The binder, a nanobody, covered a patch of a RelE/ParE family toxin from a type II toxin-antitoxin system: the first few residues of the chain, the helix following them, and the neighboring strands.

Target sequence: MLIHKRAYEFLKDLKSEEKQRIVDKLKQLEDFPAVRLDIVKIAGETDTFRLRIGNYRALFKVYEQEKIIVIVKIDIRKRIYQ

Starting binder: QLQLVESGGGLVQPGGSLRLSCEASGFTSSDSMNYWYRQAPGKQRELVAFIFSDGYENYADSVKGRFTISRDNAKNTVYLQMNSLRPEDTAIYYCAKLGAGSSALELYWGKGTPVTVSS

Predicted structure:
């Protein structure tokens, strides 16, 4: 799993407890698509998905041949959308 | 042609050191993120370390204090200095680069360089 600089910087500014909750949810994506998480595919974008984590959303992209997931962006739900 | 080429892998005894190199060619962006992965036989790929364009470094807990990521922008090369190597560090090591394309994330990775730590 790779993390984009902007997603990493968002996590770095969070309180330890909230950061850990998000990190734990993101680690569960390693088993994608065989996961039971709140995930929506983004229409019009290649292999791009959004994961809901409480008040946060994580945008991620899947590279299936490589079995790599890139965490592209993390934000509060209202701001990551659109 | 955009390419990443790893080198510096090999056979080393426990406690030994290796320096891996990842040379990038054909890349024009300076705003890239660079990563080292490893994959042992029968295991999933593990992120080892990464470095951002501003010089920020991060390491997996399993390698903190033993491995150091660095880069030389003039040579378009990223390094992984591996000290105090253990048998559990045995894996194929891959470098990866995430480019800052204006409209899409472009992921590039090399073919890997094997590292064997054995007495």

Numbering runs sequentially along each chain, without an antibody scheme. All structures and effects on binding here are a prediction model's presumably reasonable guesses, not measurements.

Initially, the binder's CDR1 lay against target residues L2 to K5, CDR2 reached target K5 and Y8, and CDR3 extended to target Y63 and V72. Each design was compared with the best so far, the parent sequence.

## Design 1

We began with F52Y, A100S and S103N. Binder F52 had rested on target K5 and Y8, while the other two lacked steady contacts. Computed binding went down. With no reliable pose, the cause remained unclear.

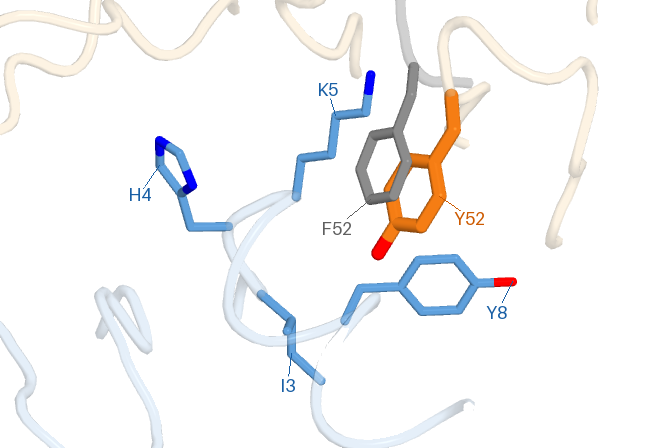
F52Y near target K5 and Y8, with the old side chain gray, the new one orange and target residues blue. The close-ups each come from a single predicted structure, whose polar contacts are dashed; the text counts only contacts that most of the models share.

## Design 2

Next came M33G, F52Y, E57T and G99V. Besides F52, only binder M33 had steadily touched the target, at H4 and K5. The set was predicted to weaken binding. Losing methionine's packing may have contributed, though the pose was uncertain.

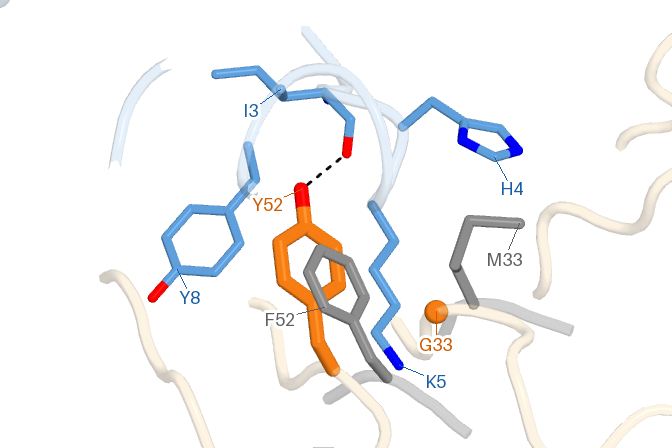
F52Y and M33G beside target H4, K5 and Y8.

## Design 3

M33H and F52L were combined with S53H and Y56I. Binder S53 had grazed target K5, and binder Y56 had packed against and hydrogen-bonded to target Y8. Computed binding fell, leaving no dependable pose. Removing two aromatic rings plausibly cost packing around that tyrosine.

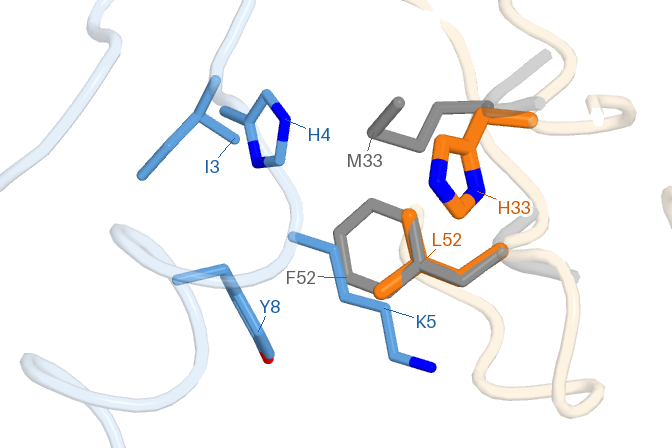
M33H and F52L overlaid on the parent pose, near target H4, K5 and Y8.

## Design 4

M33E, F52Y and E57T again altered the binder methionine and phenylalanine touching target K5. They were predicted to weaken binding. Glutamate might seem a natural partner for that lysine, but no trustworthy pose supported the pairing.

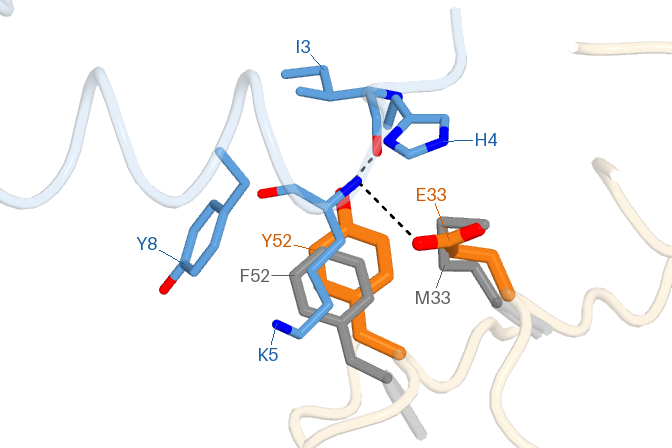
F52Y and M33E with target H4, K5 and Y8.

## Design 5

L105V shortened a CDR3 residue that lay on target V72 and made a backbone hydrogen bond to target Y63. Computed binding barely moved, and the parent sequence stayed. The pose was unresolved, but valine presumably offered similar hydrophobic character.

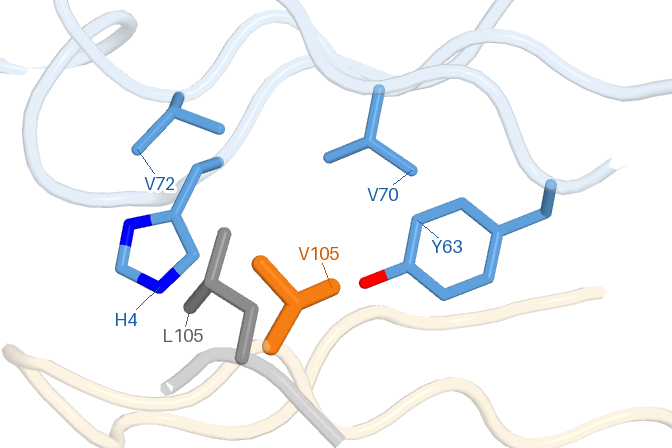
L105V near target Y63, V70 and V72.

## Design 6

F52Y and S53D changed two binder neighbors of target K5, alongside A100S in CDR3. Predicted binding held level, so none was kept. Binder Y52 hydrogen-bonded to the backbone of target I3, and binder D53 formed a salt bridge with K5. However, binder D54 lost its own bridge to that lysine, among other losses that perhaps canceled the gains.

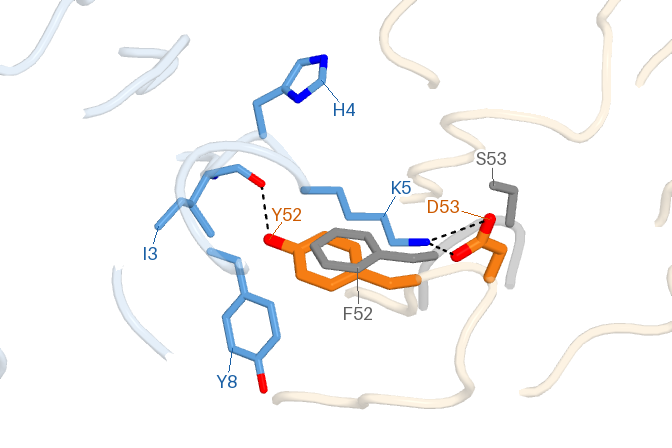
F52Y and S53D beside target I3, K5 and Y8.

## Design 7

Y35M replaced a CDR1 tyrosine that touched target L2 and hydrogen-bonded to the backbone of target I3. Computed binding went down. No clear pose emerged, but methionine lacks the hydroxyl, so losing that bond was a likely cause.

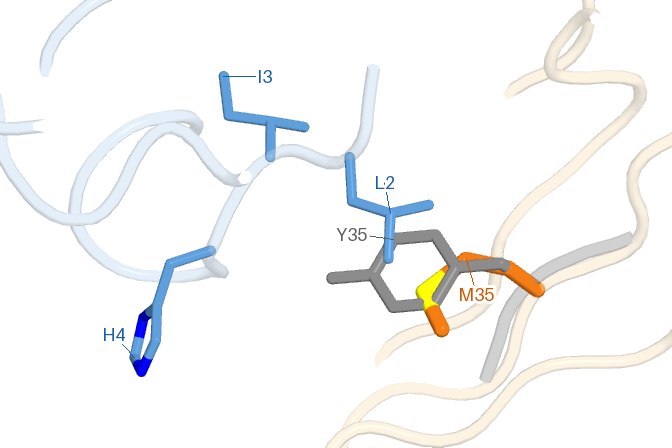
Y35M overlaid on the parent pose, near target L2, I3 and H4.

## Design 8

Y35M and F52Y, at the binder positions touching target L2 and Y8 respectively, now came with S29F, which had no steady partner. This combination was predicted to strengthen binding and became the parent sequence.

Binder M35 still touched L2, while binder Y52 bonded to the target's I3 backbone and packed against its H4, K5 and Y8. Binder F29 stayed out of contact. Y52 may have taken over the bond Y35 once supplied, making methionine acceptable, although no substitution could be credited alone.

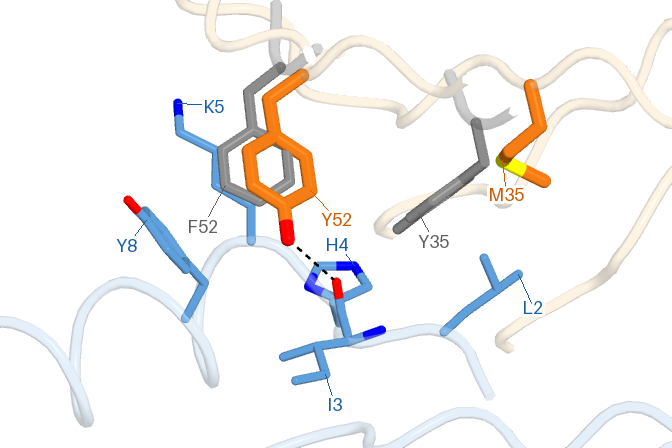
F52Y and Y35M with target L2, I3 and Y8.

## Design 9

Y52N exchanged that tyrosine, with its bond to target I3, for a small amide. Computed binding dropped sharply. The pose was unreliable, but asparagine probably could neither reach the backbone nor replace the ring's packing.

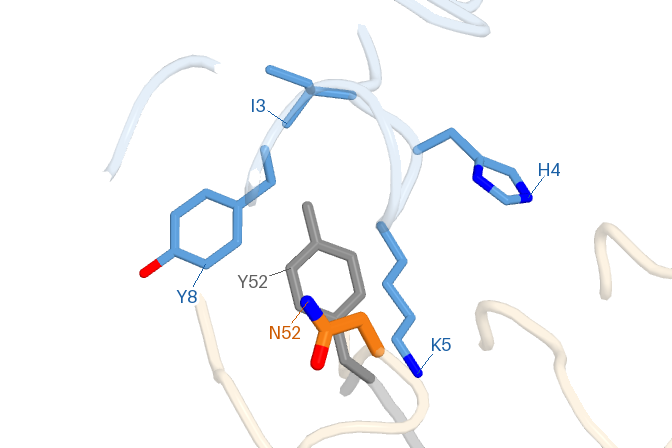
Y52N near target I3, H4, K5 and Y8.

## Design 10

S103D put a negative charge at a CDR3 position without steady contacts. Predicted binding was essentially unchanged, and serine stayed. The aspartate found no partner either, which likely explained the indifference.

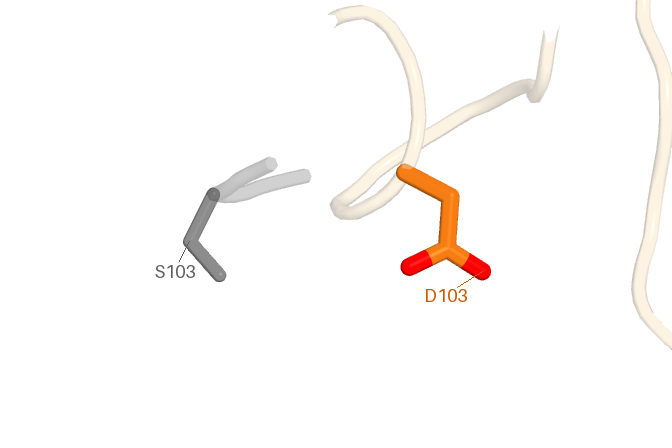
S103D, with the old binder overlaid on the new pose and no target residue close enough to draw.

## Design 11

Y52I, S53G, D54G and Y56F rewrote the CDR2 face that held target I3, H4, K5 and Y8. They were predicted to weaken binding greatly. There was no convincing pose, but the loss of binder Y52 was again a plausible contributor.

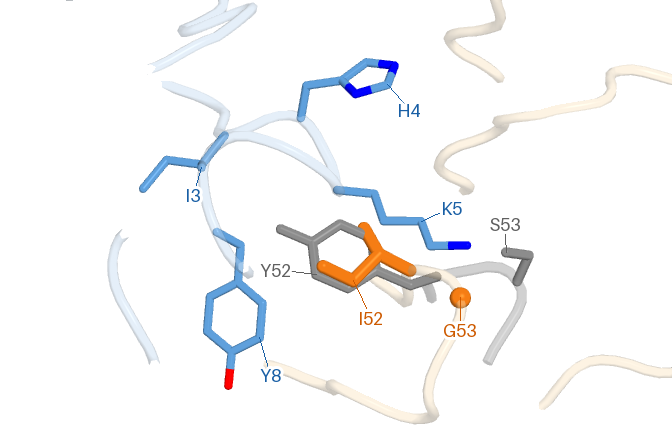
Y52I and S53G beside target I3, K5 and Y8.

## Design 12

Here the substitutions were S53D, A100S, A104S and L105V. Binder S53 had hydrogen-bonded to target K5, binder L105 had contacted target Y63 and V72, and neither alanine had a steady partner. Computed binding went up, and all four were carried forward.

Binder D53 formed a salt bridge with target K5. Binder V105 kept leucine's contacts and added a backbone bond to target K61, while the backbone of binder S102 reached target R6. Charge pairing and a better seated CDR3 may both have helped.

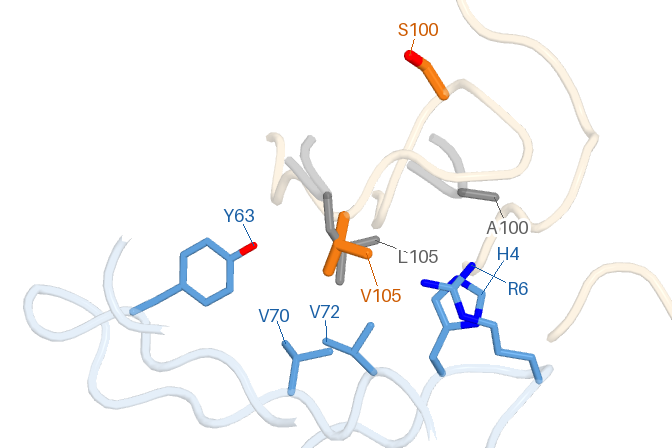
L105V and A100S near target H4, R6, Y63 and V72.

## Design 13

D31R, Y56M and V105N changed, respectively, a binder residue without steady contacts, the ring on target Y8, and the valine on target V72. Computed binding fell steeply. No pose was dependable, but a polar amide likely suited the hydrophobic strand surface poorly, and losing the ring may have added to the cost.

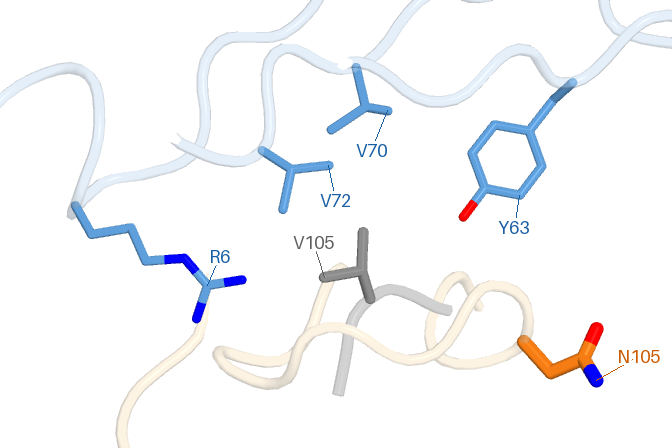
V105N overlaid on the parent pose, near target Y63, V70 and V72.

## Design 14

S102G removed the side chain from a binder residue whose backbone bonded to target R6. Predicted binding stayed about the same, and the parent sequence stood. Glycine kept the bond, suggesting that the serine side chain was dispensable.

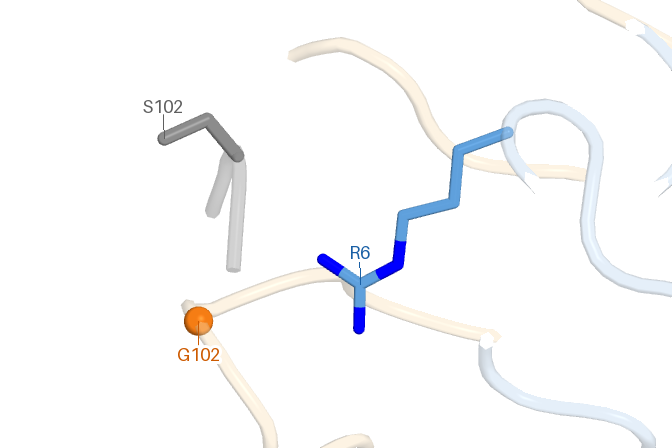
S102G beside target R6, with the old binder overlaid on the new pose.

## Design 15

G99T added a branched side chain at a CDR3 position with no steady contact. It was predicted to strengthen binding and was retained. Threonine gained no partner itself, but binder S100 now touched target H4, and binder L107 made a backbone bond to target Y63. Replacing flexible glycine perhaps steadied the loop.

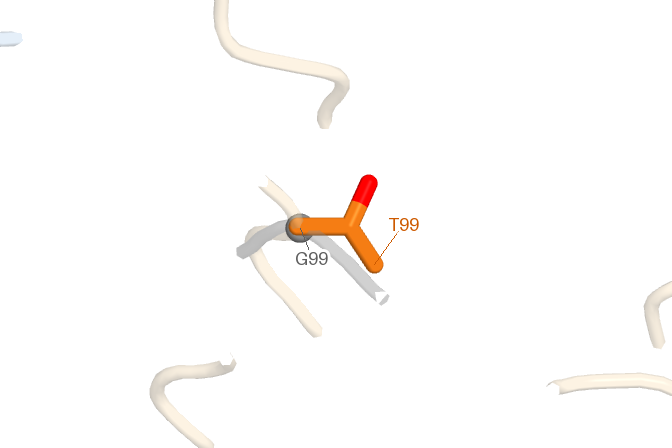
G99T, with no target residue close enough to draw.

## Design 16

M33I, D53L and D54Y altered a binder contact with target L2 and both aspartates beside target K5, one of them also near target E9. Computed binding went far down. Although the pose was uncertain, stripping the lysine of its acidic partners probably outweighed any relief of repulsion from E9.

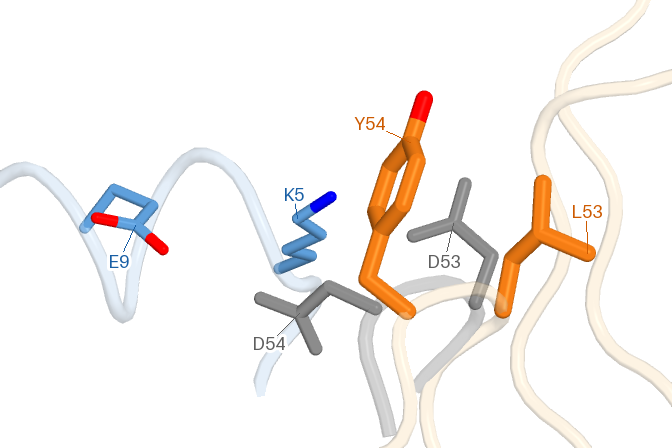
D54Y and D53L overlaid on the parent pose, near target K5 and E9.

## Design 17

S103N lengthened a binder residue that had only brushed target R6, L59, V72 and K73. Computed binding rose, and the substitution joined the parent sequence. Asparagine hydrogen-bonded to K73, apparently spanning a gap that serine could not. Aspartate had found no partner here earlier, but in a different CDR3 sequence.

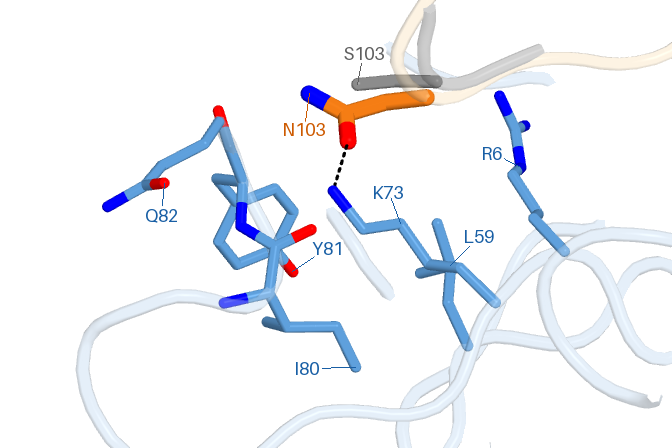
S103N near target R6, L59 and K73.

## Design 18

S104G trimmed a binder serine in faint contact with target R6 and V72. It was predicted to weaken binding. Glycine made no steady contact, and neighboring V105 lost its packing against target K61, possibly because the loop had loosened.

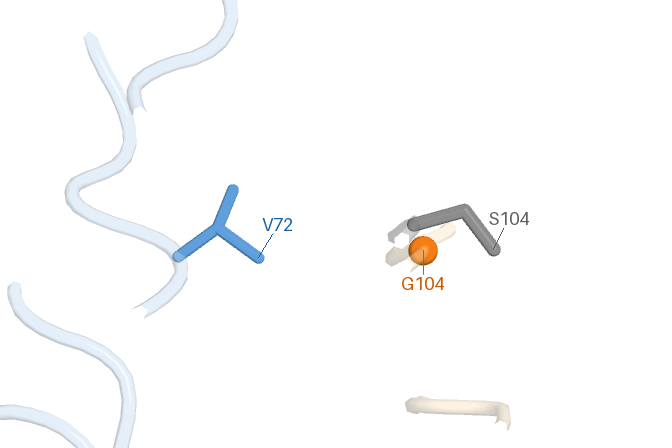
S104G beside target V72.

## Design 19

M35Y, S100F, S102D and N103S changed binder residues contacting target L2, H4, R6 and K73, respectively. Computed binding plunged, with no reliable pose. Crowding at H4 and losing the K73 bond were plausible causes, but could not be separated.

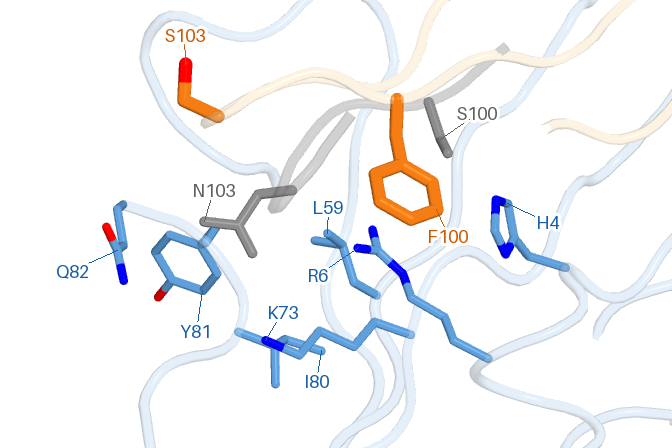
S100F and N103S with target H4, R6 and K73.

## What this target wants

The best binder was design 17, with computed binding far above the start and a moderately confident interface. It carried S29F, Y35M, F52Y, S53D, G99T, A100S, S103N, A104S and L105V.

Final binder: QLQLVESGGGLVQPGGSLRLSCEASGFTFSDSMNMWYRQAPGKQRELVAFIYDDGYENYADSVKGRFTISRDNAKNTVYLQMNSLRPEDTAIYYCAKLTSGSNSVELYWGKGTPVTVSS

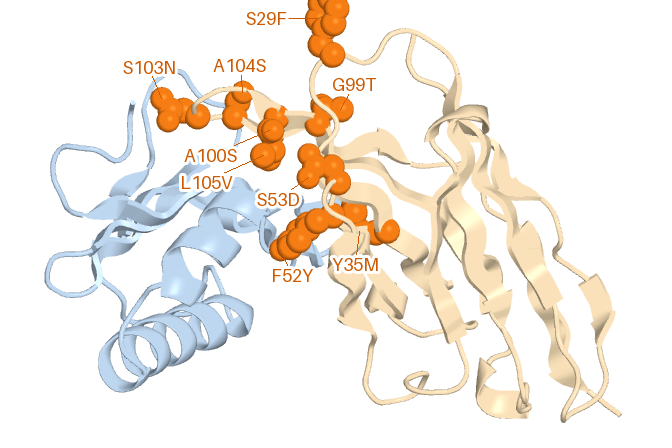
The final complex, target pale blue and binder pale orange, with side chains that differ from the start as orange spheres.

The predictions favored tyrosine at binder position 52, reaching the target's I3 backbone while packing against its H4, K5 and Y8. Around it, the best binder had methionines at 33 and 35 over target L2, aspartates at 53 and 54 facing target K5, and tyrosine at 56 on Y8. Methionine at 35 was favored only in the company of binder Y52.

In CDR3, they favored threonine at 99, serines at 100 and 104, asparagine at 103 for target K73, and a hydrophobic residue at 105 over target V70 and V72, with backbone bonds to target R6, K61 and Y63. They argued against shrinking binder position 52 or placing glycine at 104. On the weaker evidence of combined substitutions, they also disfavored removing the CDR2 aspartates, adding bulk at 100, or making 105 polar.